# Shaping a minibinder against THEM4

A phenylalanine sat on a strand near the end of our target, the acyl-coenzyme A thioesterase THEM4, in a site that mixed hydrophobic side chains with arginines and lysines. Facing it was an 81-residue helical minibinder.

The target: MSQQRFKLKVEDDDFCFVCGDKNESGIHADFTVNDDNTATTKLVIPSRFQGWKGIVHGGIISTLLDEVSIYACRKITLKGVTAEMNVKFKKSVPTGKEITLQSKVIEIKRKLIFVHADLLIDGEVYATAETKVFNLE

The starting binder: SKNFSEEEKEELIDNLMDYVPGVIMSEDKDEVIDQMIEYAKENGLLEDLKEVLELVKNAFEGAGAEIYEKSLDIIEEILNN

The two are predicted to dock like this:
Amino acid sequence: MSQQRFKLKVEDDDFCFVCGDKNESGIHADFTVNDDNTATTKLVIPSRFQGWKGIVHGGIISTLLDEVSIYACRKITLKGVTAEMNVKFKKSVPTGKEITLQSKVIEIKRKLIFVHADLLIDGEVYATAETKVFNLE
Amino acid sequence: SKNFSEEEKEELIDNLMDYVPGVIMSEDKDEVIDQMIEYAKENGLLEDLKEVLELVKNAFEGAGAEIYEKSLDIIEEILNN
């Protein structure tokens, strides 16, 4: 049987600005990945990532929600690519305060993985994301 | 059409899904679409490709859906000729 297929290729070189060990300017978040297709991290975002004074930039919040969503897929694939992310900013996130990011795979349709993620402070949701991840494997 | 075991057909459909990131992200979208459709045609999967494209269309609203509608138009032309 003749087969020809395109496959998008990606590579991790440890320079991710969220978790990469080699990116000196990065956030260096450490993620816990669970067998139930959930992921979590706790961290403090320093003021160098602020937008308005004392408030974490919305783009940084989006980056964190994206990364924790990819980690929720880690038991399914090592090569997930975010195809779409819908972020809701509910409350301003202060710099210098411990935040929790958590995510869960909510549905898998073939190679398309649907992930929900929350940013929490003291158990209260400050931002959410609904993410569609492609499994490239 | 070819006769496949359920497991073999699932693998072929997974291989078909591998084209979807290229349709979304490649600068040569038309070439990736053509290869995807040719793979489906060679393996008797054109109806299955329609279902895959509906899944992706429903998951990606807006401009992404337009690309998948174009792919469906090509598939329908092939099936009607």
């Amino acid at each position: 049987m003749s087969q020809q297929r395109f496959k998008l290729k990606v590579e991790d070189d440890d320079f991710c600005f969220v978790c990469g060990d080699k990116n000196e300017s990065g956030i260096h978040a450490d993620f816990t990945v669970n067998d139930d297709n959930t992921a979590t991290t706790k961290l403090v975002i320093p003021s160098r990532f602020q937008g308005w004074k004392g408030i974490v930039h919305g783009g940084i919040i989006s980056t964190l929600l994206d990364e924790v969503s990819i980690y929720a897929c880690r038991k399914i694939t090592l090569k997930g690519v975010t195809a779409e992310m819908n972020v809701k900013f509910k409350k301003s996130v202060p710099t210098g305060k411990e935040i929790t990011l958590q995510s869960k795979v909510i549905e898998i349709k073939r190679k398309l993985i649907f992930v929900h993620a929350d940013l929490l402070i003291d158990g209260e949701v400050y931002a959410t994301a609904e993410t569609k991840v492609f499994n490239l494997e | 059409s070819k006769n496949f075991s359920e497991e073999e057909k699932e693998e072929l459909i997974d291989n078909l899904m591998d084209y979807v990131p290229g349709v979304i992200m490649s600068e040569d979208k038309d070439e990736v679409i053509d290869q995807m459709i040719e793979y489906a045609k060679e393996n008797g999967l054109l109806e299955d490709l329609k279902e895959v494209l509906e899944l992706v269309k429903n998951a990606f609203e807006g401009a992404g859906a337009e690309i998948y509608e174009k792919s469906l138009d090509i598939i329908e032309e092939i099936l009607n000729n």

Every structure and binding outcome here was computed, and nothing was measured. That phenylalanine was the target's F134, and the binder's first helix lay across it. Each candidate changed the running best, so try guessing as we go.

## N to A at position 43

The binder's N43, in helix 2, only grazed target M1 and S2. If alanine went in, the prediction ran, binding would go down. No reliable pose emerged, which such faint contacts hardly explained.

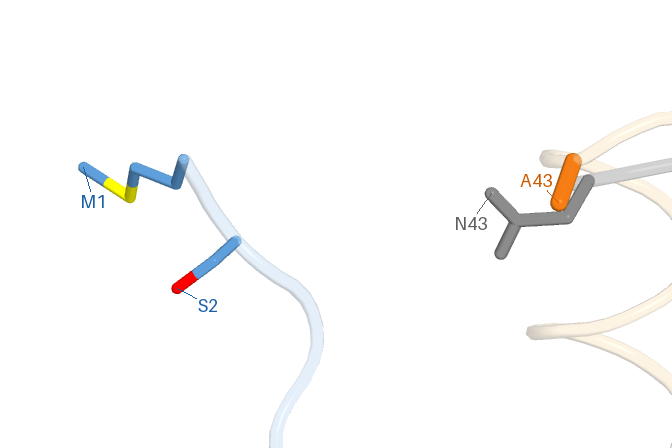
N to A at position 43 beside target M1 and S2, with the old side chain gray, the new one orange and target residues blue. Dashes in these pictures mark polar contacts in a single prediction; the description keeps to bonds found in a majority of the models.

## M to W at position 17

The binder's M17, in helix 1, rested against target R110, K111 and F134. With tryptophan present, predicted binding appeared greatly enhanced, and this became the running best. W17 kept R110 and K111 but left F134. Its broad ring probably suited those long, positively charged side chains.

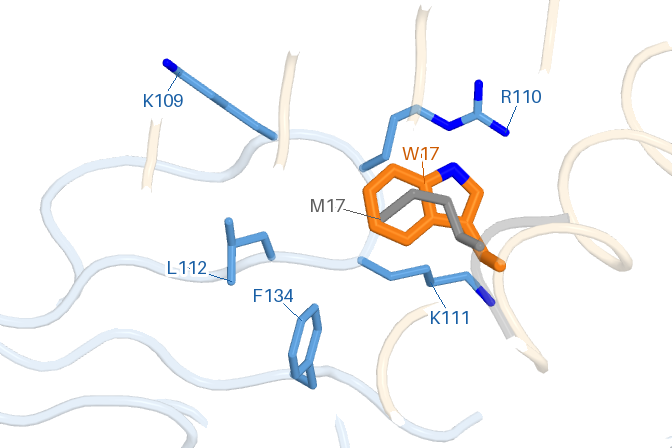
M to W at position 17, with target R110, K111 and F134.

## Q to D at position 35

The binder's Q35, in helix 2, brushed target F6. Aspartate here: predicted binding far below the running best. D35 touched F6 and formed a salt bridge with target R5, while binder N15, D18 and Y19 lost contacts with that arginine. The new charge seemingly drew R5 from better partners.

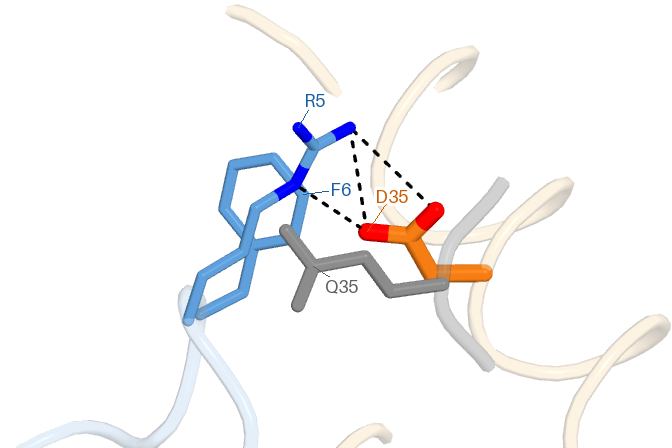
Q to D at position 35, with target R5 and F6.

## E to P at position 10, L to A at 55, A to V at 59

Binder E10, in helix 1, paired with target R110. In helix 3, L55 touched target K109, and A59 met target F114 and K132. If all three changed, binding was expected to fall sharply. V59 added target L112, but the salt bridge and K109 contact vanished. Those losses, or proline straining the helix, may have outweighed the gain.

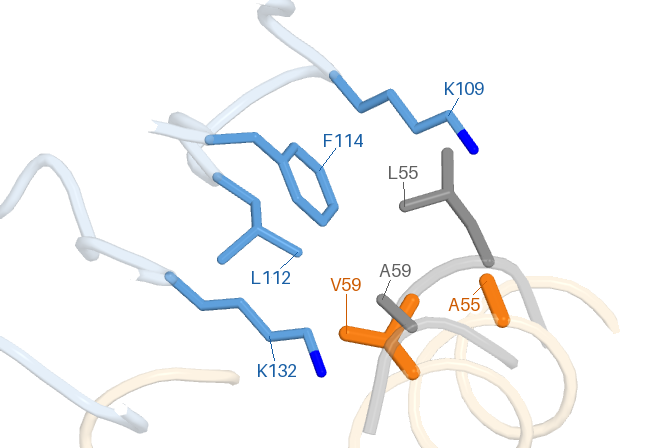
A to V at position 59 and L to A at 55, with target K109, L112, F114 and K132.

## P to F at position 21, F to L at 60, Y to N at 68

Binder P21 touched target F134 and L136, and Y68, in helix 4, skimmed F134. The binder's loop residue F60 nestled among target A83, E84, L112, K132 and F134. With these changes, modelled binding appeared greatly diminished. There was no dependable pose, perhaps because all three disturbed the fit around F134.

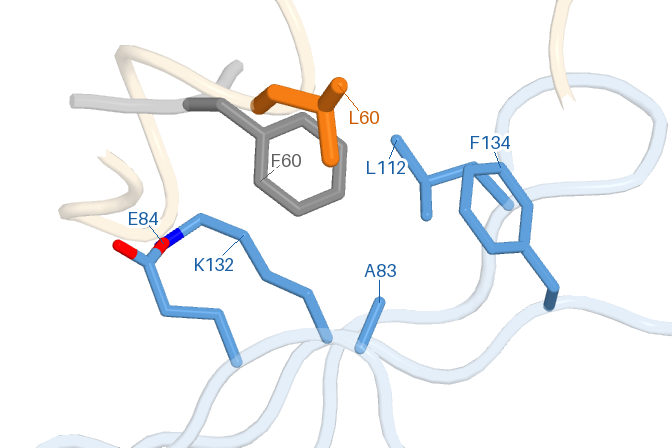
F to L at position 60, overlaid on the earlier pose, with target A83, E84, L112, K132 and F134.

## Y to I at position 39, E to Q at 61

Binder Y39, in helix 2, leaned on target R5, while loop residue E61 grazed target E84. This pair on the binder: computed binding down. I39 merely brushed target Q3, and Q61 held nothing. Binder D18 traded its salt bridges with target R5 and K7 for K111, plausibly a poor exchange.

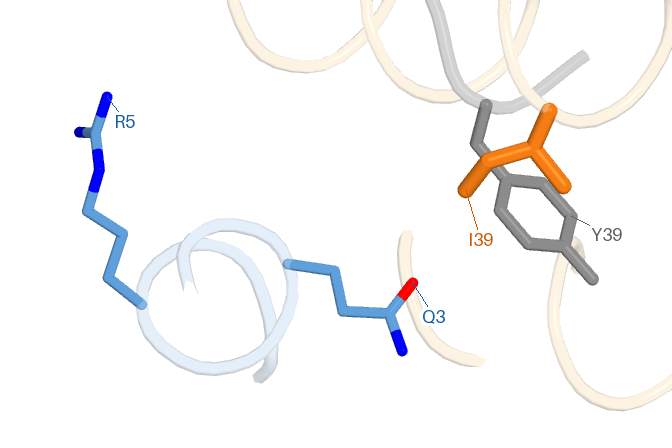
Y to I at position 39, with target Q3 and R5.

## V to G at position 20

The binder's V20, in helix 1, pressed against target F134. If glycine replaced it, binding was predicted to plunge. The binder could no longer be placed reliably. Glycine likely both removed hydrophobic cover and loosened the helix.

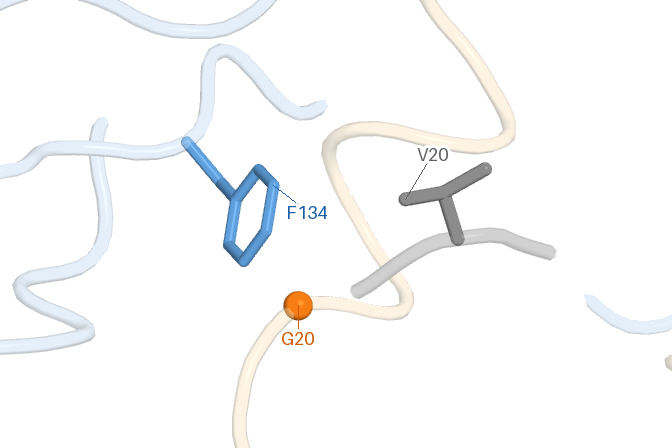
V to G at position 20, overlaid on the earlier pose, with target F134.

## F to Y at position 4, M to F at 25, N to I at 43

Binder M25, in helix 1, touched target L8 and V81, while F4 and N43 had no lasting contacts. With these changes, predicted binding appeared enhanced, and all three entered the running best. F25 additionally reached target A83, whereas Y4 and I43 remained unengaged. The ring may have filled that hydrophobic patch better, though no change was tested alone.

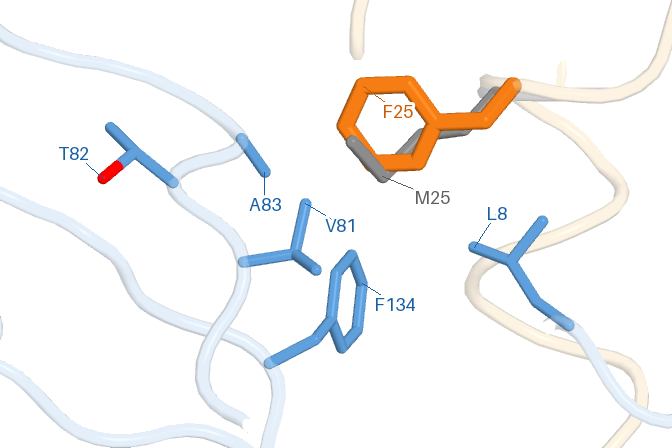
M to F at position 25, with target L8, V81, T82, A83 and F134.

## N to I at position 15, G to L at 22

In helix 1, binder N15 hydrogen-bonded to target R5, and G22 scarcely reached target F6. Both changes together: predicted binding down against the running best. L22 met target F6 and L8, but I15 lost the hydrogen bonds and binder F25 left target A83. Lost polar pairing or crowding could have been responsible.

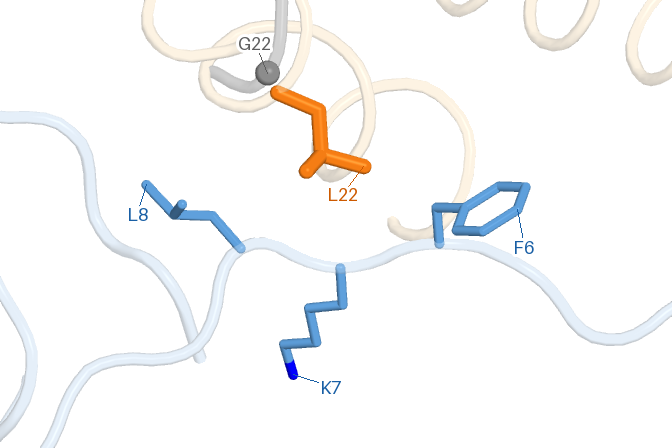
G to L at position 22, with target F6, K7 and L8.

## Y to N at position 19, E to W at 42

Binder Y19 lay against target R5 and F6, while E42, in helix 2, had no regular partner. If both changed, binding was expected to drop steeply. No trustworthy pose remained, possibly because small, polar asparagine could not replace the ring's packing.

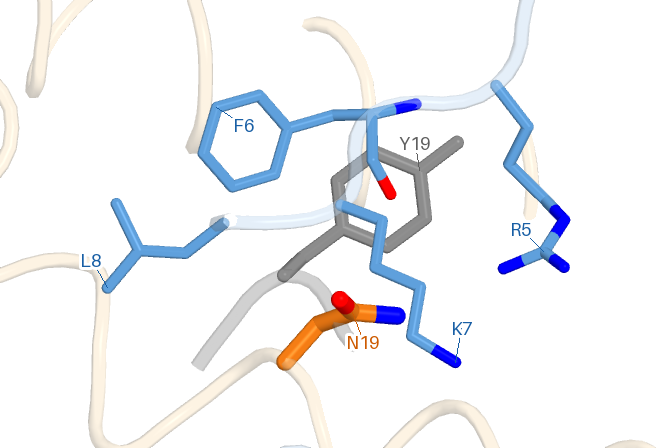
Y to N at position 19, overlaid on the earlier pose, with target R5, F6, K7 and L8.

## G to A at position 22

Here the binder's G22, just within reach of target F6, changed alone. In alanine's presence, modelled binding appeared diminished. A22 packed against F6, but binder F25 again lost target A83. Even a methyl group here may have nudged the helix out of place.

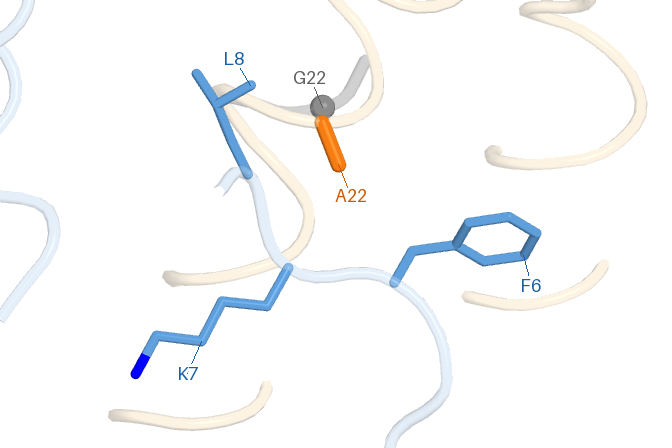
G to A at position 22, with target F6, K7 and L8.

## I to A at position 13, D to Q at 18, F to L at 25

Binder I13 touched target R110, D18 bridged target R5 and K7, and F25 covered target L8, V81 and A83. This trio in helix 1: predicted binding far down. The pose became uncertain, probably from losing charge and hydrophobic bulk together.

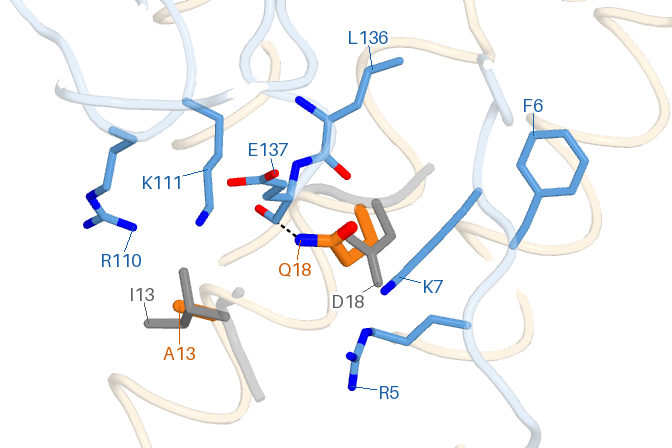
D to Q at position 18 and I to A at 13, with target R5, K7, R110 and K111.

## E to K at position 42

The binder's E42 made no sustained contact with the target. If its charge was reversed, binding was predicted to stay about flat. K42 found no partner either, which likely explained the indifference, and the change was not kept.

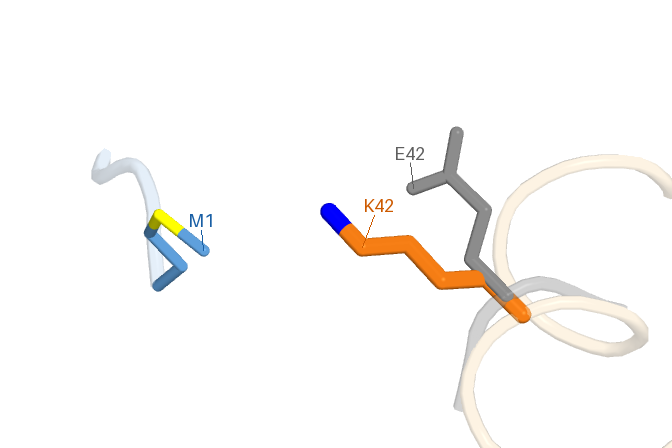
E to K at position 42, with target M1.

## I to Y at position 13, W to E at 17, F to E at 25

Binder I13 and W17 rested on target R110, W17 also on K111, and F25 on target L8, V81 and A83. With these changes, computed binding appeared severely diminished. No convincing pose survived. Glutamate was presumably costly to bury at 25 and a poor substitute for the ring at 17, despite the positive charges nearby.

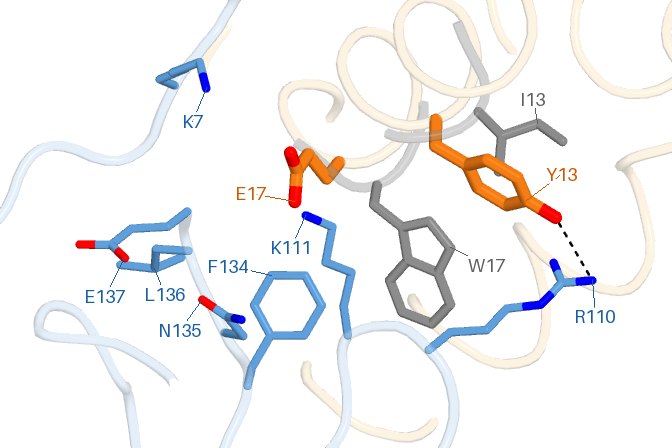
W to E at position 17 and I to Y at 13, with target R110, K111 and F134.

## D to E at position 18, F to Y at 25, E to D at 42

Binder D18 paired with target R5 and K7, F25 sat on the hydrophobic patch, and E42 was free. These changes on the binder: predicted binding far below the running best. E18 kept both salt bridges, D42 stayed free, and Y25 hydrogen-bonded to the backbone of target T82 and A83. The contacts did not explain the drop, though burying a hydroxyl can be costly.

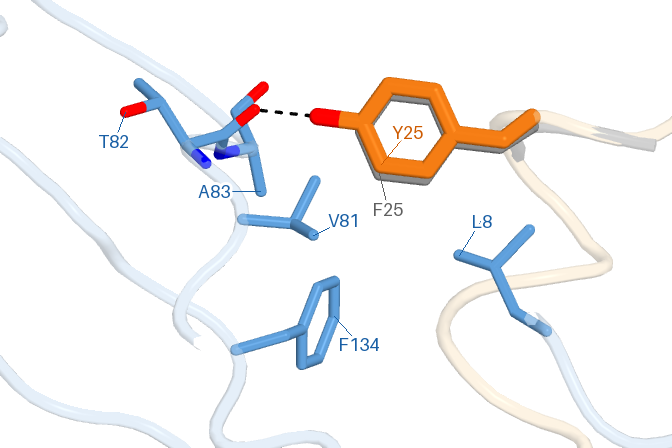
F to Y at position 25, with target L8, V81, T82 and A83.

## Y to M at position 19

The binder's Y19 lay across target R5 and F6. If methionine took over, binding was expected to fall a long way. M19 kept R5 but lost F6, and binder I13 and F25 also shed contacts. As with asparagine, losing the ring may have unsettled the helix's seating.

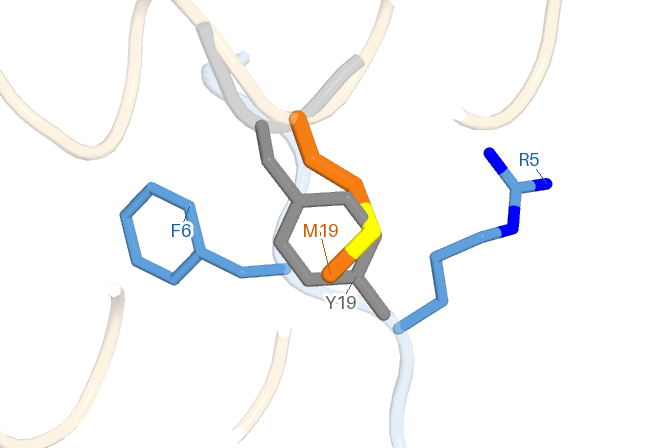
Y to M at position 19, with target R5 and F6.

## I to M at position 24, E to K at 42

Binder I24, in helix 1, only skimmed target F134, and E42 remained unpartnered. With both changes, predicted binding appeared enhanced, and both were kept. M24 packed against target A83 and F134, K42 hydrogen-bonded to target Q3, and binder F25 and V56 gained F134. Since lysine alone had made little difference, flexible methionine probably mattered more, though the two may have cooperated.

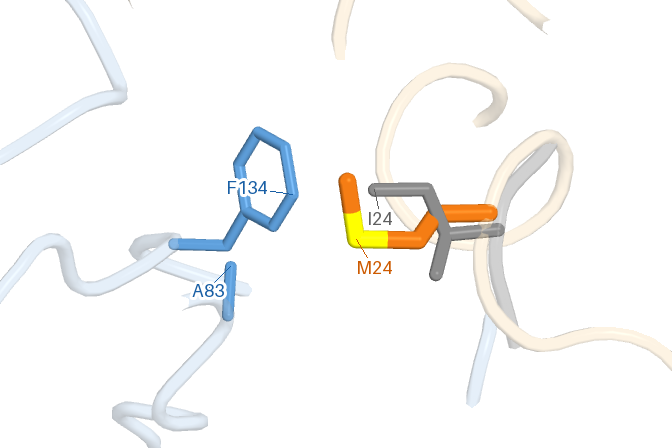
I to M at position 24, with target A83 and F134.

## What the target wanted

That candidate was the best overall, with predicted binding far above the start. It carried Y4, W17, M24, F25, K42 and I43.

The final binder: SKNYSEEEKEELIDNLWDYVPGVMFSEDKDEVIDQMIEYAKKIGLLEDLKEVLELVKNAFEGAGAEIYEKSLDIIEEILNN

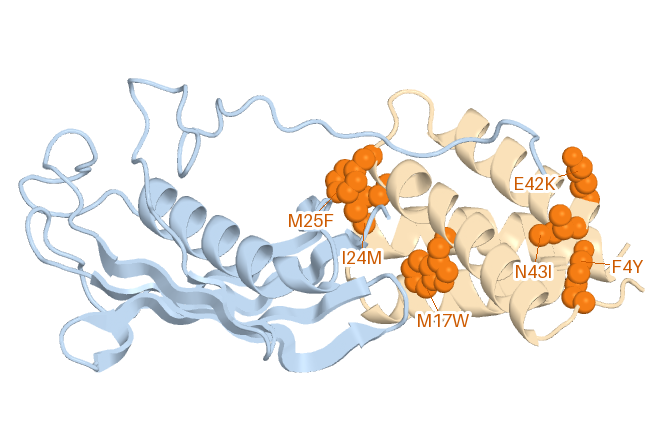
The whole final complex, with the target pale blue, the binder pale orange and side chains that differ from the start as orange spheres.

The predictions favored surrounding target F134 with hydrophobic side chains: binder V20, P21, M24 and F25 from helix 1, supported by V56 and F60. On one flank, they favored tryptophan at 17 against target R110 and K111, with acidic binder E10 and D14 pairing with R110. On the other, the target's R5, F6 and K7 were best served by hydrogen-bonding N15, acidic D18 and aromatic Y19 and Y39.

They disfavored adding a side chain at binder position 22, removing one at 20, losing the ring at 19, or placing a competing acid at 35. Candidates with a smaller or more polar residue at 25 also fared poorly, though always alongside other changes. Above all, a new contact was no guarantee of better predicted binding, especially when it displaced existing ones.